Mutating an antibody Fv against a Burkholderiales protein

The target is the phosphomevalonate dehydratase small subunit-like domain-containing protein from Burkholderiales.

Target sequence: MNRDLPVLRALRSLPDKVVGEALVSNDAISMRYDVDASTGKVVRPSHDLYGQSISGKVLIFKNTKGGVATGWALLNLKSRGTAPIALVCDTTNPVFVQGAALAGLPIMDGFRESPRSAVRTGDVVELDGISGELKVLRRGAGGQ

Starting Fv, with heavy (HC) and light (LC) chains each numbered sequentially: VH: QVQLVQSGAEVKKPGASVKVSCKASGYTLTVLGANWVRQAPGQGLEWMGLIGPEDGNTNYAQKLQGRVTMTTDTSTSTAYMELRSLRSDDTAVYYCARRQRGSPGLYWGQGTLVTVSS VL: DIQMTQSPSSLSASVGDRVTITCKASQNEDLTVGWYQQKPGKAPKRLIYSDDDLASGVPSRFSGSGSGTEFTLTISNLQPEDFATYYCQQYHITPYTFGQGTKLEIK

The predicted pose of the binder on its target:
Amino acid sequence: MNRDLPVLRALRSLPDKVVGEALVSNDAISMRYDVDASTGKVVRPSHDLYGQSISGKVLIFKNTKGGVATGWALLNLKSRGTAPIALVCDTTNPVFVQGAALAGLPIMDGFRESPRSAVRTGDVVELDGISGELKVLRRGAGGQ
Amino acid sequence: QVQLVQSGAEVKKPGASVKVSCKASGYTLTVLGANWVRQAPGQGLEWMGLIGPEDGNTNYAQKLQGRVTMTTDTSTSTAYMELRSLRSDDTAVYYCARRQRGSPGLYWGQGTLVTVSS
Amino acid sequence: DIQMTQSPSSLSASVGDRVTITCKASQNEDLTVGWYQQKPGKAPKRLIYSDDDLASGVPSRFSGSGSGTEFTLTISNLQPEDFATYYCQQYHITPYTFGQGTKLEIK
Repeated sequence: MNRDLPVLRALRSLPDKVVGEALVSNDAISMRYDVDASTGKVVRPSHDLYGQSISGKVLIFKNTKGGVATGWALLNLKSRGTAPIALVCDTTNPVFVQGAALAGLPIMDGFRESPRSAVRTGDVVELDGISGELKVLRRGAGGQ
Repeated sequence: QVQLVQSGAEVKKPGASVKVSCKASGYTLTVLGANWVRQAPGQGLEWMGLIGPEDGNTNYAQKLQGRVTMTTDTSTSTAYMELRSLRSDDTAVYYCARRQRGSPGLYWGQGTLVTVSS
Repeated sequence: DIQMTQSPSSLSASVGDRVTITCKASQNEDLTVGWYQQKPGKAPKRLIYSDDDLASGVPSRFSGSGSGTEFTLTISNLQPEDFATYYCQQYHITPYTFGQGTKLEIK
């Protein structure tokens, strides 16, 4: 049993506070090429989230791919109701951050400890975009 | 630990077909689809195609389009690759490579030698 | 289709050396690249995934870097077990093409 749940702090974050279920990838993601916008499902078979939906999740991943189109792809997901509720990255880029801001989605990066190693899929997490804190509130049903 | 065990070596004549199996064992998590890669003697690695585990969608290398079929049987955690209309230049070791859901791991089978000779 | 051009095709080095293998994509698609080691008669082993992440159990003397069209594998402090053939692969946009390979030989 582990009673000491992780608390991480991002170097950069955008506002609002959300609580949600984490979905963790150890891979980069292209919002345009890897995600079916109508369902939010990951459709690139080589991706470690293949077949899972990012919709409504606190999405934790390595970095985004997809050049200038990545911001528009995120807005498209938001307009279709299939976007994640928050984005947590090891690193990000200005185009993607701009897309997240326009879509009203909190985004964090620049952690000292990678969120991908500290958070597990299914964990309930609190993301506070003002303080830059990412807390695991409760481990998921299958996790330790 | 995930182990991928492929079917044994095969010797075929030109024009025949071969079906190679790749069974996942020793794991508690779902193994996602399969990639198939071959290597002719003394040559590099050649990606042949893939199959997704849930939707059955396939994507094949263009040079193999029309000759290859990839399938899975999720009840047995087995992936299959069938190559038809065999030619002598299809002589190679055939590998499966599969991902485990929720893990960055990529696992390889031991390889299956297919020899096509008259 | 995206071609991955790997250089050099072969390389001779001594134990303790630092070597770099380069893989260049034919198109600037912001690809995801992995690196593989293969010894004779064995299946390939993935060393690096997602451009620069070290696979489980791989020594830290291996590192990956790059983005855009150019990706590198660096091996520091070469060990006897590192003499093998190395392949890059882009696995972002199908077909998931491999580089031609680099044979790393002792001396």

All structures and effects on binding here are computed rather than measured, and reflect how a structure prediction model judges the interface.

The starting Fv is the current lead. What does HC R101Y + LC S50R do to it?

Result: The modelled interface deteriorates sharply. In the current lead, LC S50 hydrogen-bonds to target K62, while HC R101 only grazes target Y50 and Q52. The mutant cannot be placed reliably. A bulky cation beside K62 may be unwelcome, but neither mutation is tested alone.

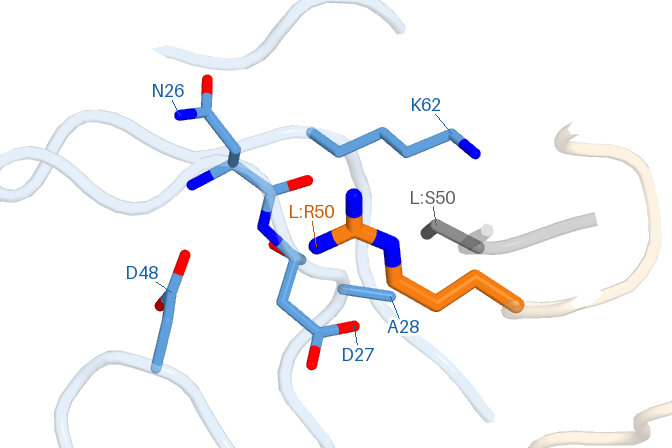
LC S50R near target N26, D27, A28, D48 and K62, with the old side chain gray, the new one orange and target residues blue. The close-ups each come from a single predicted structure, whose polar contacts are dashed; some don't hold up in repeat predictions, and the text doesn't count them.

How does HC G52L + HC G102Y fare?

Result: It is predicted to improve binding and becomes the current lead. Both glycines hardly reach the target. HC L52 now rests against target P45 and Y50, while HC Y102 hydrogen-bonds to target Q52 and contacts T121 and Q144. The larger side chains probably fill unused space.

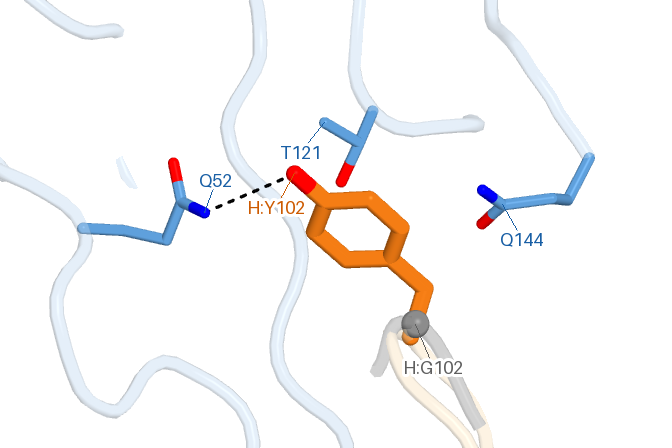
HC G102Y with target Q52, T121 and Q144.

What is the effect of LC S50K + LC Y91S?

Result: The mutant is far inferior by the score. Beforehand, LC S50 hydrogen-bonds to target D27 and K62, and the LC Y91 backbone to target S46. No dependable complex emerges afterward, possibly because lysine repels K62 or serine leaves its loop less supported.

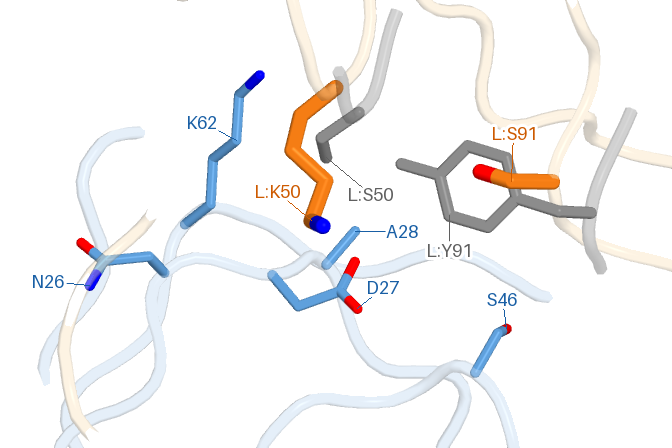
LC S50K + LC Y91S with target N26, D27, A28, S46 and K62.

What happens with HC L52G + LC T32H?

Result: The pair is predicted to impair binding severely. It removes the leucine lying against target P45 and Y50, and puts a ring where LC T32 skims target D27, R44 and K65. Lost packing or crowding could be responsible, but the mutant's placement is too uncertain to tell.

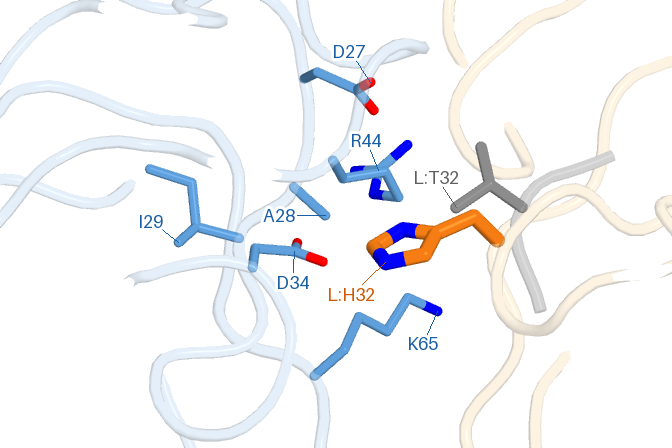
LC T32H with target D27, A28, I29, D34, R44 and K65.

How does LC E29D + LC H92E + LC Y96F compare with the current lead?

Result: The modelled interface improves, and all three mutations are carried forward. LC E92 keeps histidine's packing against target R44 and adds salt bridges to R44 and K65, which may outweigh its closeness to acidic target D34. LC F96 still contacts target S46 but loses the tyrosine's hydrogen bond. LC position 29 has no lasting contact either way.

Elsewhere, HC R99 gains salt bridges to target D27 and D48, while target K65 loses its salt bridge to LC D51 and its hydrogen bond to the LC L31 backbone.

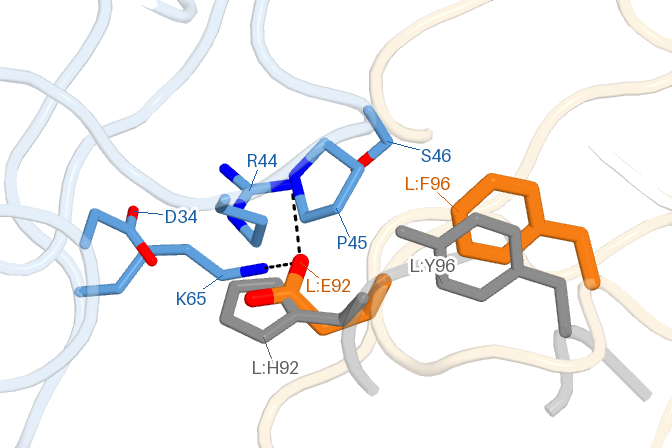
LC H92E + LC Y96F with target D34, R44, P45, S46 and K65.

What follows from HC L32I + LC T32D?

Result: The modelled interface deteriorates greatly. HC I32 contacts target D48 as leucine does. LC D32 trades threonine's hydrogen bond to target K65 for salt bridges to R44 and K65, while HC R99 loses its bridge to target D48. Another acid may be too many where LC E92 already serves those cations.

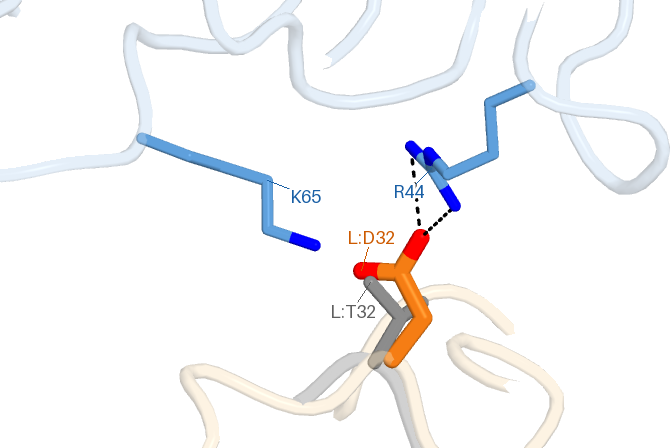
LC T32D with target R44 and K65.

What about HC N57K + LC T32D?

Result: This mutant is inferior by the score. LC D32 again bridges target R44 and K65, and HC K57 gives up asparagine's hydrogen bond to target Y50. Extra salt bridges do not guarantee a better prediction.

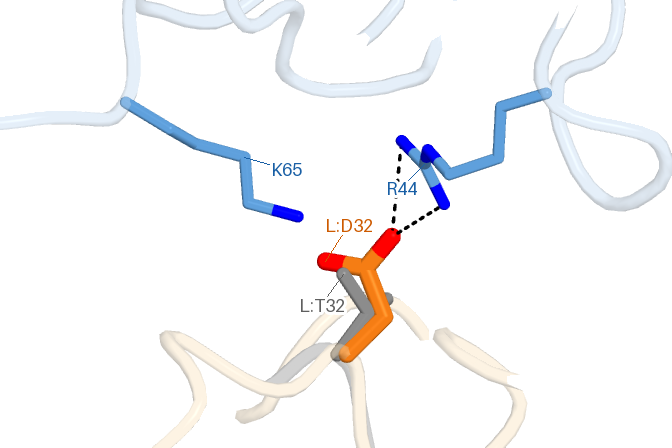
LC T32D beside target R44 and K65.

How does the interface respond to HC S103T + LC D30Y?

Result: The mutations are predicted to impair binding. HC position 103 only brushes target N26 in either form. LC Y30 keeps the backbone hydrogen bond to target K65, but stops packing against it and merely contacts target G66, whose backbone the aspartate hydrogen-bonds. HC R99 also loses its bridge to target D48. These polar losses may explain the decline.

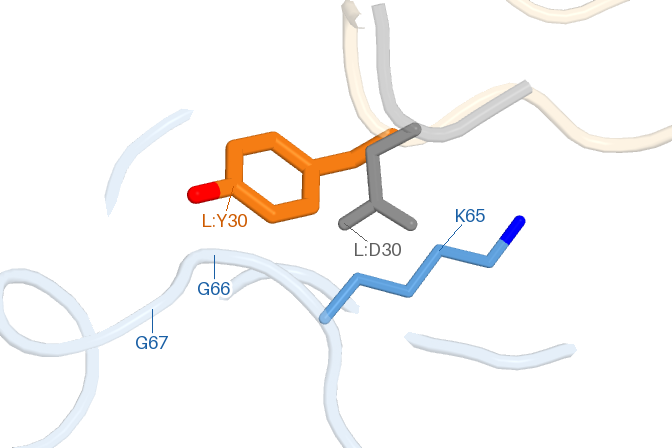
LC D30Y with target K65, G66 and G67.

What does LC Y49I + LC Y91N do?

Result: It is far inferior by the score. In the current lead, framework residue LC Y49 lightly touches target N26, K62 and R116, and LC Y91 bonds to target S46 through its backbone. The mutant has no trustworthy placement, so the rings may help shape the binding loops.

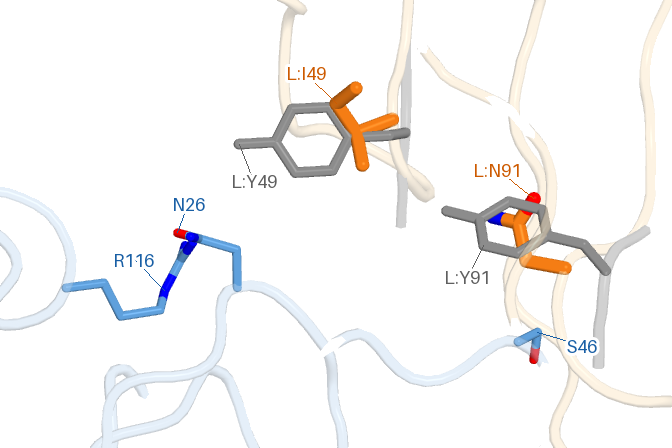
LC Y49I + LC Y91N, overlaid on the earlier design's pose, with target N26, S46 and R116.

How does HC R101F + LC E92L fare?

Result: It is predicted to impair binding greatly. LC L92 lies against target Y33 and R44 but cannot form glutamate's salt bridges to R44 and K65. HC F101, like the arginine, scarcely meets target Y50. HC D55 also loses its hold on Y50, and HC R99 its bridge to target D27. New contacts, including a bridge from LC D30 to target K65, apparently do not compensate.

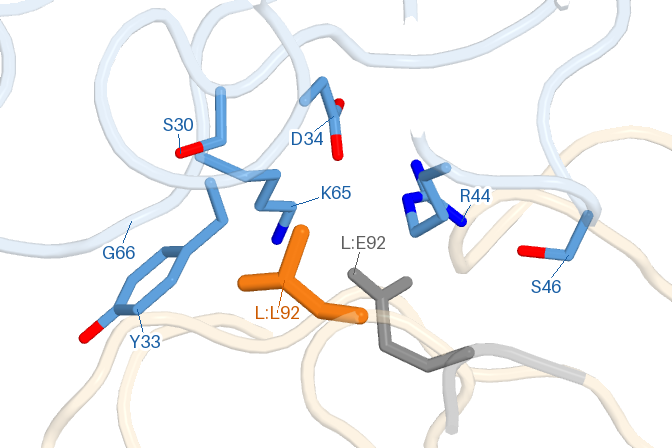
LC E92L with target S30, Y33, D34, R44, S46, K65 and G66.

What is the effect of HC D55E + LC T32I?

Result: The modelled interface deteriorates severely. In the current lead, HC D55 hydrogen-bonds to target Y50, and LC T32 to target K65. The mutant's contacts cannot be read reliably, but glutamate may overshoot its partner, and isoleucine lacks threonine's hydroxyl.

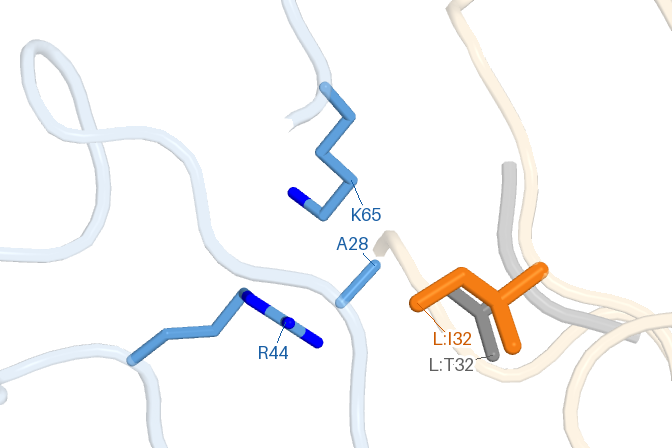
LC T32I with target A28, R44 and K65.

What happens with HC T30N + HC L32I + HC N57K?

Result: Predicted binding is essentially unchanged, and the current lead stays. HC position 30 has no stable contact before or after, HC I32 preserves packing against target D48, and HC K57 loses the hydrogen bond to target Y50. Tolerance of the latter two mutations here points to LC T32D as the likelier cause of the earlier declines involving them.

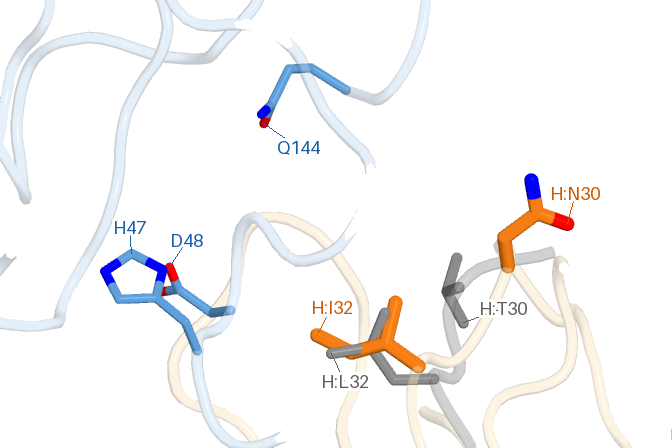
HC T30N + HC L32I with target H47, D48 and Q144.

How does LC S50A + LC D53G + LC Y91F compare?

Result: The mutant is greatly inferior by the score. LC A50 and LC F91 retain their backbone hydrogen bonds to target K62 and S46, respectively. LC G53, however, loses aspartate's salt bridges to target K62 and R116, a plausible though unisolated cause. Links from HC R99 to target D48 and from LC D30 to target G66 also disappear.

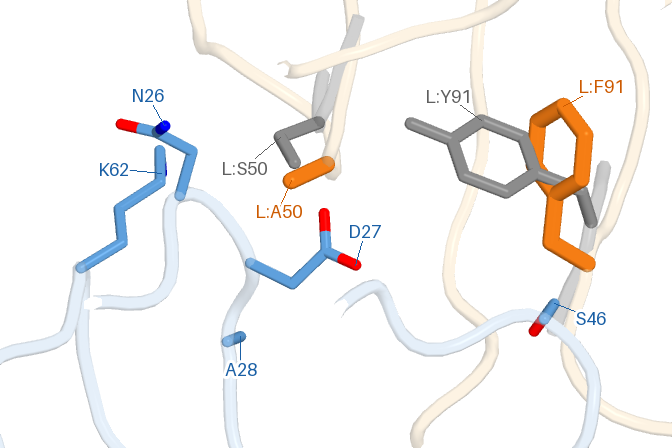
LC S50A + LC Y91F with target N26, D27, A28, S46 and K62.

What follows from HC R101L + LC F96S?

Result: The pair is predicted to impair binding sharply. It removes the LC ring resting on target S46 and the HC arginine skirting target Y50 and Q52. Serine may leave a cavity, although there is no reliable model of the complex to confirm it.

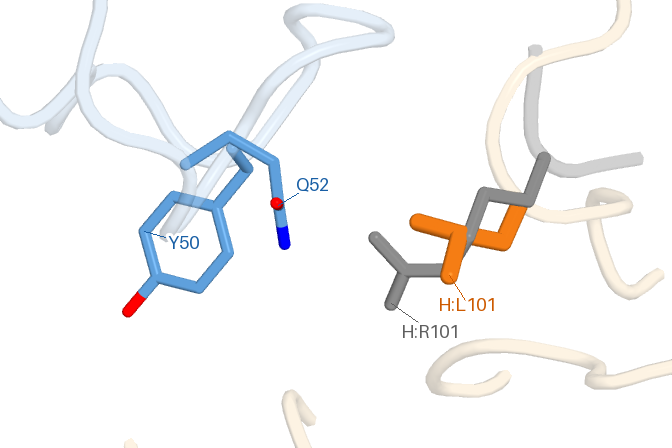
HC R101L with target Y50 and Q52.

What does HC S103N + HC P104I + LC S50R do?

Result: The modelled interface deteriorates drastically. In the current lead, HC P104 sits against target N26, HC S103 grazes it, and LC S50 contacts target K62. The mutant finds no convincing placement, perhaps because it loses proline's rigidity or again brings a cation toward K62.

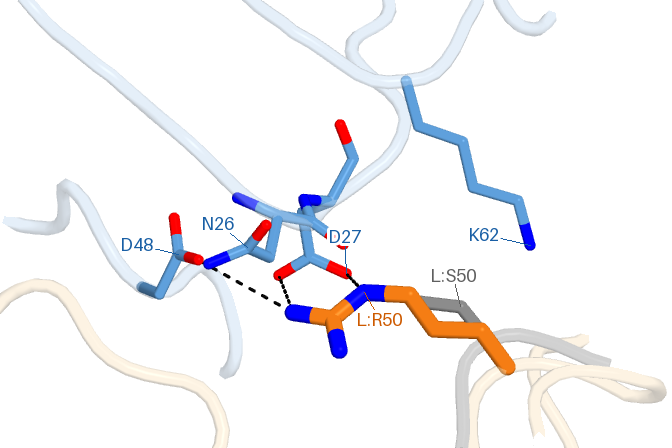
LC S50R with target N26, D27, D48 and K62.

How does HC V31L + HC N57K fare?

Result: It is superior by the score and becomes the current lead. HC position 31 makes no persistent target contact in either form, and HC K57 only skims target Y50, to which asparagine hydrogen-bonds. The contacts do not explain the gain.

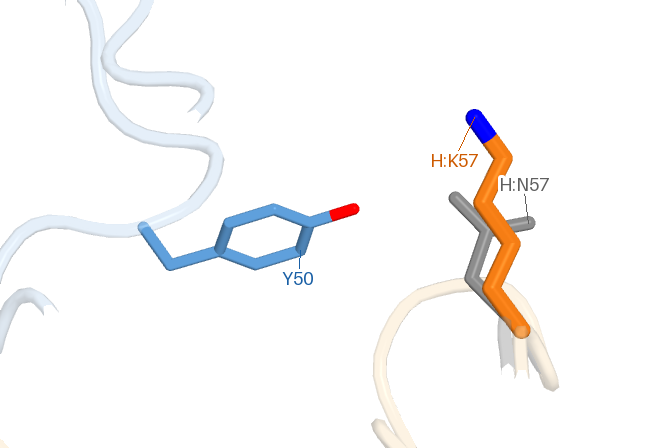
HC N57K with target Y50.

The best design overall carries HC V31L + HC G52L + HC N57K + HC G102Y + LC E29D + LC H92E + LC Y96F. It is far superior to the start by the score, and its interface is predicted with confidence.

Final sequence: VH: QVQLVQSGAEVKKPGASVKVSCKASGYTLTLLGANWVRQAPGQGLEWMGLILPEDGKTNYAQKLQGRVTMTTDTSTSTAYMELRSLRSDDTAVYYCARRQRYSPGLYWGQGTLVTVSS VL: DIQMTQSPSSLSASVGDRVTITCKASQNDDLTVGWYQQKPGKAPKRLIYSDDDLASGVPSRFSGSGSGTEFTLTISNLQPEDFATYYCQQYEITPFTFGQGTKLEIK

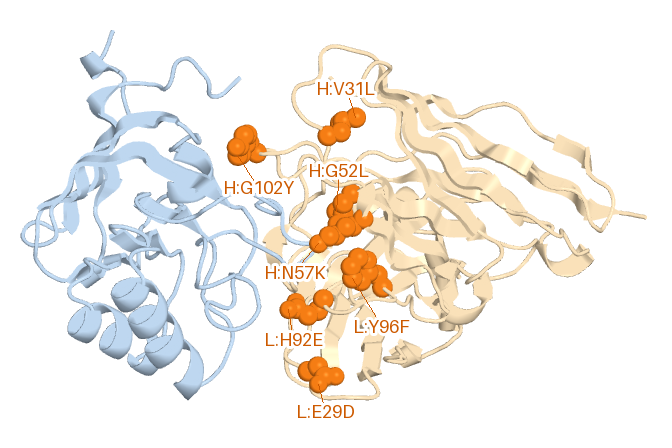
The whole final complex, with the target pale blue, the binder pale orange and side chains that differ from the start as orange spheres.

Against this target, the predictions favor well-placed LC acids facing its basic residues: LC E92 at target R44 and K65, LC D52 at K62, LC D53 at K62 and R116, and LC D30 at K65 and G66. They also favor small polar residues at LC 32 and 50, and aromatic rings at LC 91 and 96 near target S46.

On the HC, they favor hydrophobic L52 against target P45 and Y50, and aromatic Y102 against target L49, Q52 and T121. HC D55 and HC R101 supply hydrogen bonds to target Y50, basic HC R99 pairs with target D27, and HC L32 and HC P104 cover target D48 and N26, respectively.

Because the mutations come in groups, individual warnings are inferences. The predictions argue against long cations at LC 50, aspartate or larger side chains at LC 32, removing the acids at LC 30, 53 and 92, shrinking the rings at LC 91 and 96, and aromatic or aliphatic replacements for HC R101.